Scientist: How does a small helical protein grip a surface where acidic side chains lie among aromatic rings and exposed backbone? That is the problem posed by this DUF6985 domain-containing protein from Aquimarina.

The target sequence: MNSINSRIVGTLEQDEEFDEWWYGGNLKVSVLKNEELPVTFTGFIPEKDLSFIKEADNALENLTKIDDHETITYLVHKSCIDFVNKIEEEYRDEFQEFLDIKSKTDIWNYVSFNEIHVERRIWSDKDIYVSIKCNCEWEEEHGLQIVFRQGKMVTRISGIDGHITEADAYGKDDSEDYLLNQYNKSYC

The starting minibinder: MKLSKFEELADILREAYPDDYDELIAAFRALDEDDDDYDDKLEYLIRIFRKLVYYYKRRAARR

Predicted structure:
Amino acid sequence: MNSINSRIVGTLEQDEEFDEWWYGGNLKVSVLKNEELPVTFTGFIPEKDLSFIKEADNALENLTKIDDHETITYLVHKSCIDFVNKIEEEYRDEFQEFLDIKSKTDIWNYVSFNEIHVERRIWSDKDIYVSIKCNCEWEEEHGLQIVFRQGKMVTRISGIDGHITEADAYGKDDSEDYLLNQYNKSYC
Amino acid sequence: MKLSKFEELADILREAYPDDYDELIAAFRALDEDDDDYDDKLEYLIRIFRKLVYYYKRRAARR
Repeated sequence: MNSINSRIVGTLEQDEEFDEWWYGGNLKVSVLKNEELPVTFTGFIPEKDLSFIKEADNALENLTKIDDHETITYLVHKSCIDFVNKIEEEYRDEFQEFLDIKSKTDIWNYVSFNEIHVERRIWSDKDIYVSIKCNCEWEEEHGLQIVFRQGKMVTRISGIDGHITEADAYGKDDSEDYLLNQYNKSYC
Repeated sequence: MKLSKFEELADILREAYPDDYDELIAAFRALDEDDDDYDDKLEYLIRIFRKLVYYYKRRAARR
């Protein structure tokens, strides 16, 4: 069996139980205050996707160059507020603290960063998406993911539900996915 | 993936995330074998299923 290596995160080691999951080294993400996070390639079958590693390495490199912390902060705060506003009234009082945030940068006091996942969207654009998987205090069961198409800009912020686009999560066409549309205007 | 392995993972998901499990099972049952994109849709749902089981196991390990 040949060694499989990433230019960005080094030697990839296959998971013992989930054979499409591959573990690399750490990546320092400057836009998240230089957090060092372990990187995992998911949905990767080397003999079926010969360009995955090259595209993943490019996406990871792009992620390290993102410097628009203000936009990401705004979107994470908005995602939290949207989630809390959908909570059933009987439970909403437990979440008032999040509605009372005055400075959006304080949202990061409620988030911890865990790891980075890299995967190909298997239909539509078929691009590589990079997601930062996080814990957050407003949704302990599903946490938080910040998803960057090709590592270039945020294209989804949500609980960790297995989906990397809003379009796929809700069975909608990409034309109904606001952040994918913004990506397309910027990079396509 | 072998049927016995799928059933094992399904039990884990149902216990840990019953609402997610129910939604995913409904999506599997809605698949139409005669659709041109059946294989792609099936592969997608299996990937979601495996991701959710993986995420649960990682959260349990951190406790």

Colleague: It has to cover the rings without leaving buried polar groups unpaired, and it does so mainly with its third helix. All the structures and effects here are model predictions, untested by experiment.

Scientist: What do Val53→Trp and Arg59→Asn, both in that helix, do?

Colleague: Together they are predicted to be neutral. Trp53 rests against target Phe18, which valine only grazed, while the shorter Asn59 loses arginine's hydrogen bond to the backbone of target Glu140. Gain and loss may cancel, so the starting design remains the baseline.

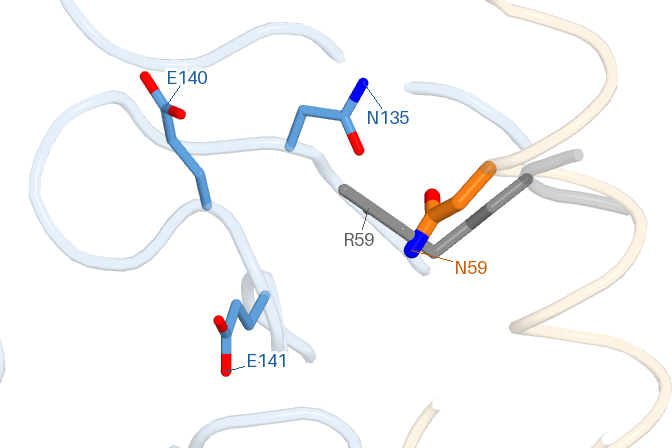
Arg59→Asn near target Glu140 and Glu141, with the old side chain gray, the new one orange and target residues blue. Throughout, dashed lines are the polar contacts of just the one model drawn; a bond that most other predictions lack is treated as absent in the text.

Scientist: And Asp20→Tyr in the second helix, with Ile48→Val in the third?

Colleague: Predicted affinity is about the same, and neither is kept. Tyr20 gives up a hydrogen bond to target His142 but spreads its contact to target Ile160 and Asp161. Val48, like isoleucine, lies against target Gly162 and His163.

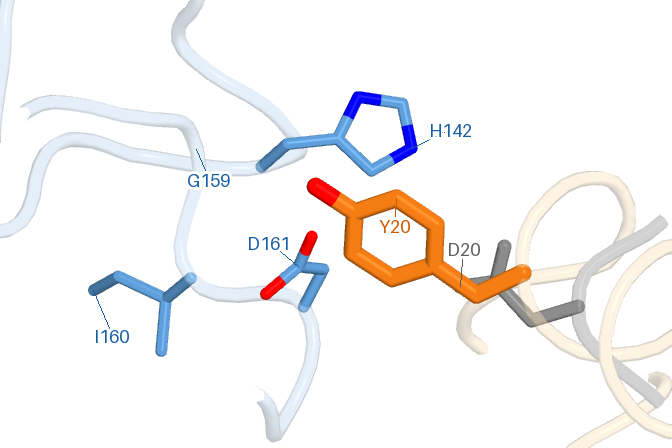
Asp20→Tyr beside target His142, Ile160 and Asp161.

Scientist: What about Tyr44→Met and Tyr54→Leu, in the third helix?

Colleague: That design is predicted to bind much more weakly and is set aside. Met44 keeps target Trp123 and reaches Asp168, but loses Ile122 and the hydrogen bond to His163. Leu54 keeps target Trp21 and meets His117, but loses Phe18 and the hydrogen bond to Tyr23. Flat rings with polar tips probably suit both sites, though the loss cannot be apportioned between them.

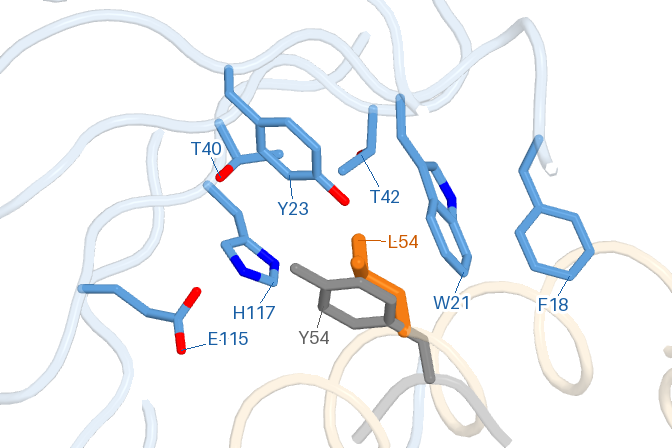
Tyr54→Leu among target Phe18, Trp21, Tyr23 and His117.

Scientist: How does Arg58→Gln, toward the end of that helix, fare?

Colleague: It is predicted to bind more tightly and becomes the baseline. Arginine formed a salt bridge with target Glu115, which glutamine hardly reaches. Binder Tyr54 now hydrogen-bonds to Glu115 instead of target Tyr23, and binder Arg47 gains hydrogen bonds to the backbone of target Gly43 and Arg120. That rearrangement may be worth more than the salt bridge.

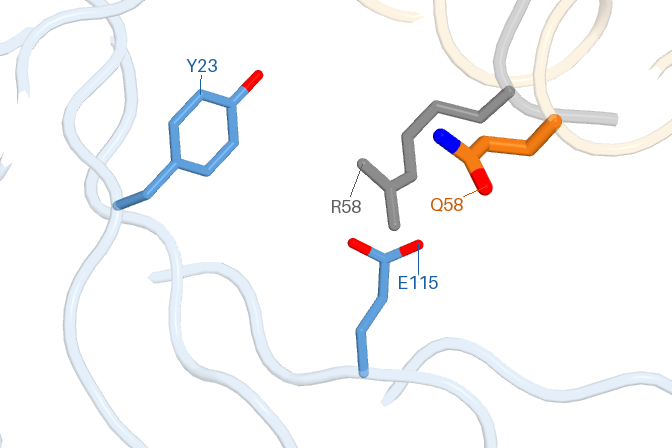
Arg58→Gln near target Tyr23 and Glu115.

Scientist: What happens with Tyr55→Phe, a turn earlier?

Colleague: The replacement is predicted to be neutral and is not adopted. Without the hydroxyl, hydrogen bonds to the backbone of target Glu141 and Gly143 disappear. The ring stays on target Ile160 and shifts toward His117 and Lys133, where new packing perhaps compensates.

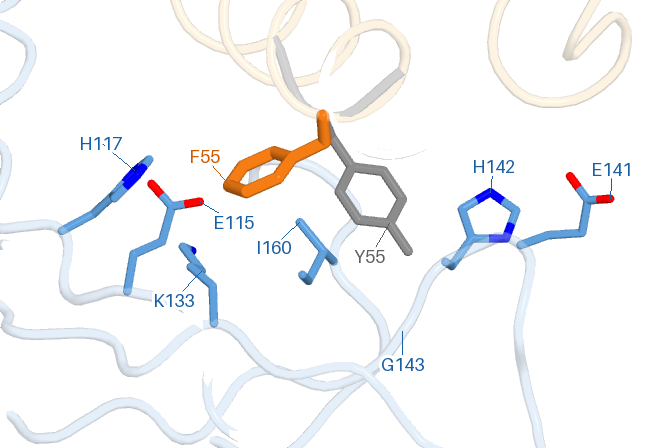
Tyr55→Phe among target His117, Lys133, Glu141, Gly143 and Ile160.

Scientist: And Lys51→Ile with Val53→Phe, in the middle of the helix?

Colleague: They are predicted to destabilize the complex, so the baseline stands. Lys51 made a salt bridge with target Glu119 and a hydrogen bond to the backbone of target Gly162. Isoleucine can make neither and simply leans on target Trp21. Phe53 meets target Phe18 as valine did, making the lost amine the likelier cause, though this trial does not isolate it.

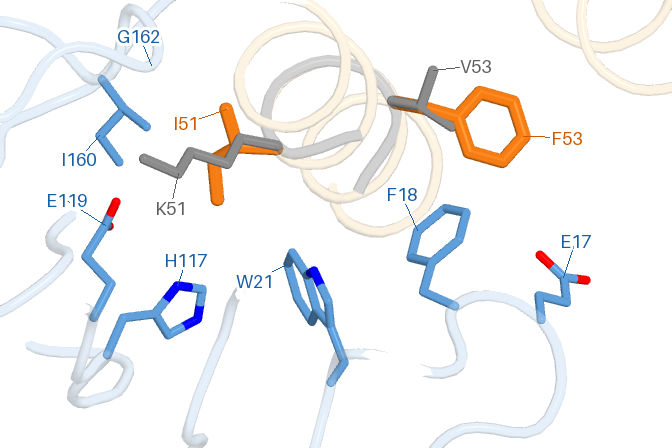
Lys51→Ile and Val53→Phe near target Phe18, Trp21, Glu119 and Gly162.

Scientist: What does Ile48→Val do alone?

Colleague: Predicted affinity hardly moves, and isoleucine stays. Valine is a carbon smaller but still covers target Gly162 and His163.

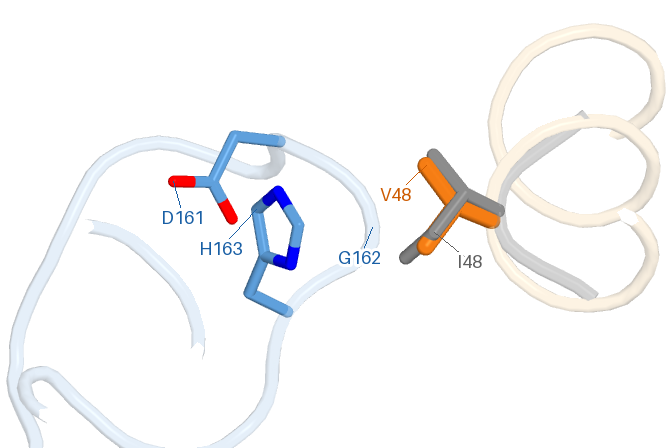
Ile48→Val against target Gly162 and His163.

Scientist: What about Tyr55→His and Lys57→Arg, both in the third helix?

Colleague: The pair is predicted to be beneficial, and both join Gln58 in the baseline. His55 keeps the hydrogen bond to the backbone of target Glu141 and the packing on His142 and Ile160, but drops the bond to Gly143. Arg57 preserves lysine's salt bridge with target Glu17. Elsewhere, binder Arg47 pairs with target Glu119, and binder Asp40 and Tyr44 reach target Ile122 and Asp168, respectively. A smaller polar ring may let the helix settle better, but neither replacement can take the credit alone.

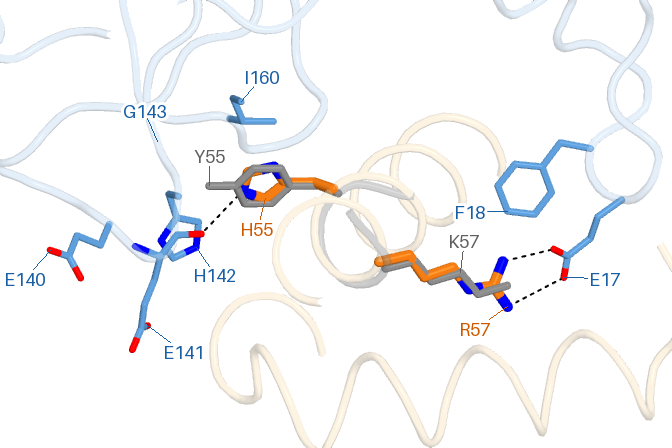
Tyr55→His and Lys57→Arg near target Glu17, Glu141, His142 and Ile160.

Scientist: And Tyr54→His, next door?

Colleague: It is predicted to bind about as tightly, so tyrosine remains. Histidine loses contact with target His117 but still lies on Trp21 and hydrogen-bonds to Glu115. Either polar ring seems able to serve here.

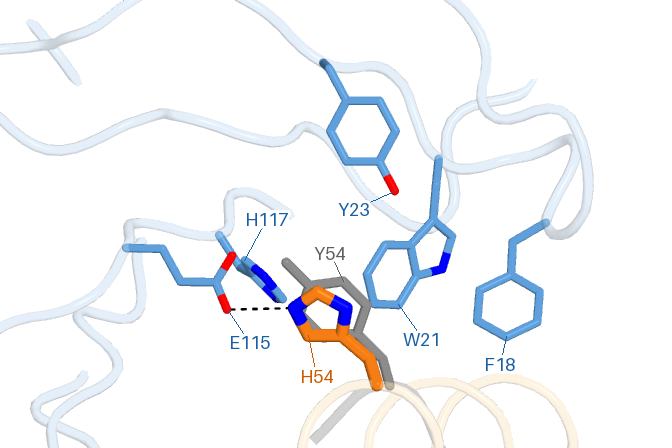
Tyr54→His beside target Trp21, Glu115 and His117.

Scientist: What comes of Asp20→Asn in the second helix and Arg50→Gln in the third?

Colleague: Their predicted effect is neutral, leaving the baseline as it is. Asn20 keeps the hydrogen bond to target His142 without needing a charge. Gln50 stays on target Phe18 and trades a salt bridge with target Asp19 for packing and a hydrogen bond with Trp21.

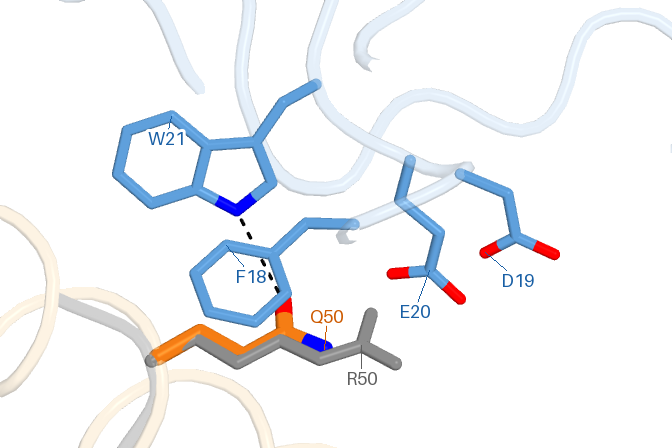
Arg50→Gln near target Phe18, Asp19 and Trp21.

Scientist: Suppose Arg50→Gln comes with Asp40→Ile, early in the third helix?

Colleague: Predicted affinity is essentially unchanged, and neither is carried forward. Gln50 makes the same trade, while Ile40 touches target Ile122 and Trp123 just as aspartate did.

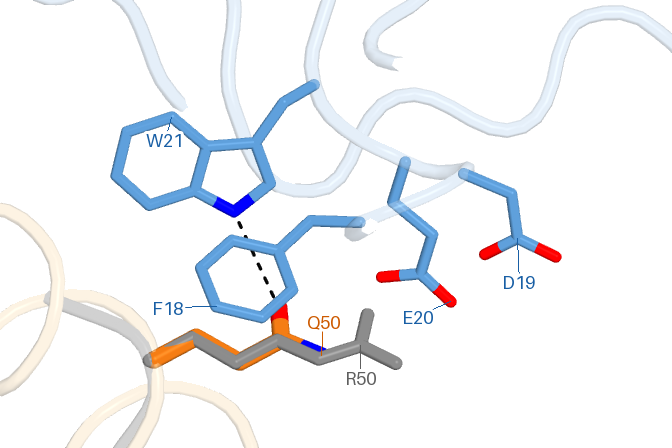
Arg50→Gln alongside target Phe18, Asp19 and Trp21.

Scientist: How about Lys51→Tyr with Gln58→Ser?

Colleague: Predicted affinity is far lower, and both are dropped. Tyr51 spreads over target Trp21, His117, Lys133, Ile160 and Gly162, hydrogen-bonding to His117 and Lys133. Yet it loses the salt bridge to target Glu119 and the backbone bond to Gly162, as isoleucine did. Broader contact apparently cannot replace a well-placed amine. Ser58, like glutamine, scarcely meets target Glu115, but it may share the blame, since serine favors helices less.

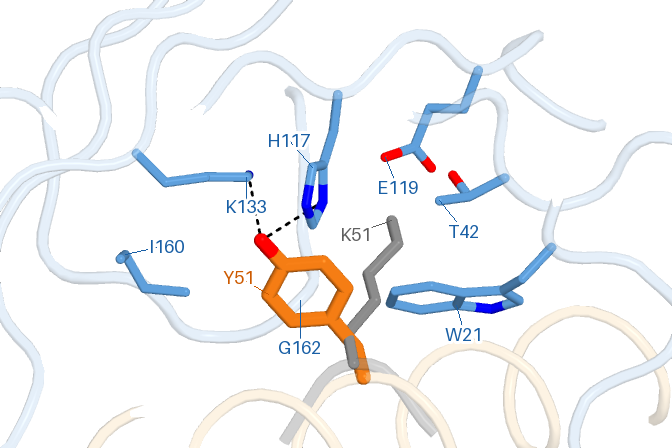
Lys51→Tyr among target Trp21, His117, Glu119, Lys133 and Gly162.

Scientist: And Leu9→Met in the first helix, with Leu52→Ile in the third?

Colleague: This variant is predicted to bind more weakly, so both leucines stay. Met9 still touches target Phe18, and Ile52 target Asp161, so their own contacts do not explain it. Binder Lys5 loses its salt bridge with target Glu17, and binder Asp40 and Tyr44 lose some packing, which could reflect a shift of the helices.

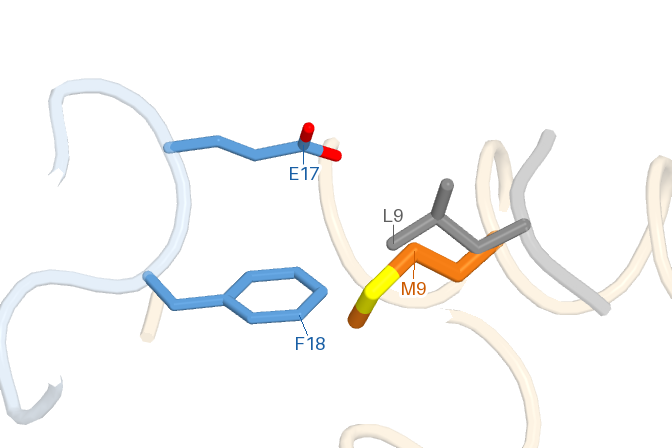
Leu9→Met near target Glu17 and Phe18.

Scientist: What does Ile48→Val do on the present baseline?

Colleague: It is predicted to be neutral here too and is not retained. Target Gly162 and His163 remain covered, suggesting that either branched side chain is enough.

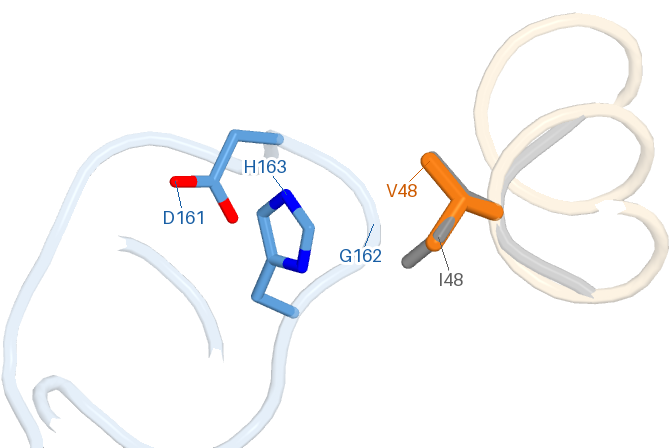
Ile48→Val next to target Asp161, Gly162 and His163.

Scientist: And Asp40→Ile by itself?

Colleague: Predicted affinity stays level, and aspartate is kept. Both residues lie against target Ile122 and Trp123. A hydrophobic side chain might seem the better match, but any gain may be offset as binder Arg47 loses its salt bridge with target Glu119.

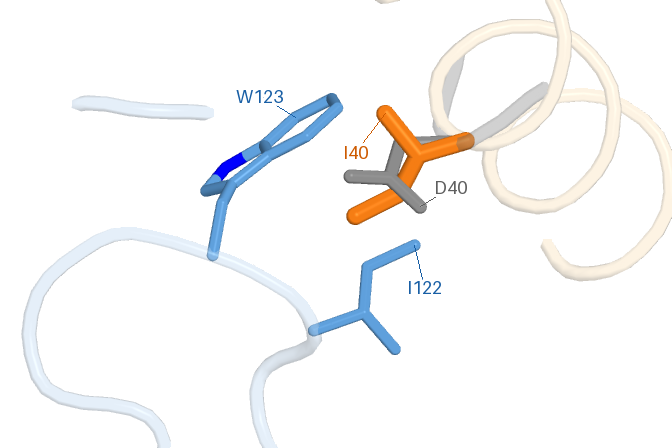
Asp40→Ile beside target Ile122 and Trp123.

Scientist: Which design is best overall?

Colleague: The one carrying Tyr55→His, Lys57→Arg and Arg58→Gln. It is predicted to bind much more tightly than the start, with a confidently modelled interface.

Its sequence: MKLSKFEELADILREAYPDDYDELIAAFRALDEDDDDYDDKLEYLIRIFRKLVYHYRQRAARR

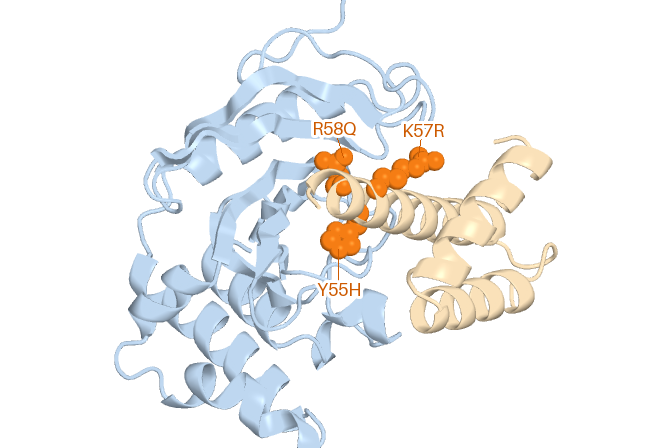
The final complex, with the target pale blue, the binder pale orange and the side chains that differ from the start as orange spheres.

Scientist: So what does this target want from a binder?

Colleague: The predictions favor a helix that combines polar rings with well-placed positive charges. They favor Lys51 reaching target Glu119 and the Gly162 backbone, supported by binder Arg47, with Arg57 facing target Glu17. The preferred rings are Tyr44 over target Ile122, Trp123 and His163, tyrosine or histidine at binder position 54 between target Trp21 and Glu115, and His55 by target Glu141 and His142. Not every acid needs a salt bridge, since glutamine is favored over arginine at binder position 58. Binder positions 20, 40, 48 and 50 tolerate the alternatives tried, without gain.

The predictions argue against hydrophobic or aromatic substitutes for binder Lys51, removing both rings at binder positions 44 and 54, and exchanging binder Leu9 and Leu52 together. Those warnings all come from paired replacements, so each position's share is uncertain.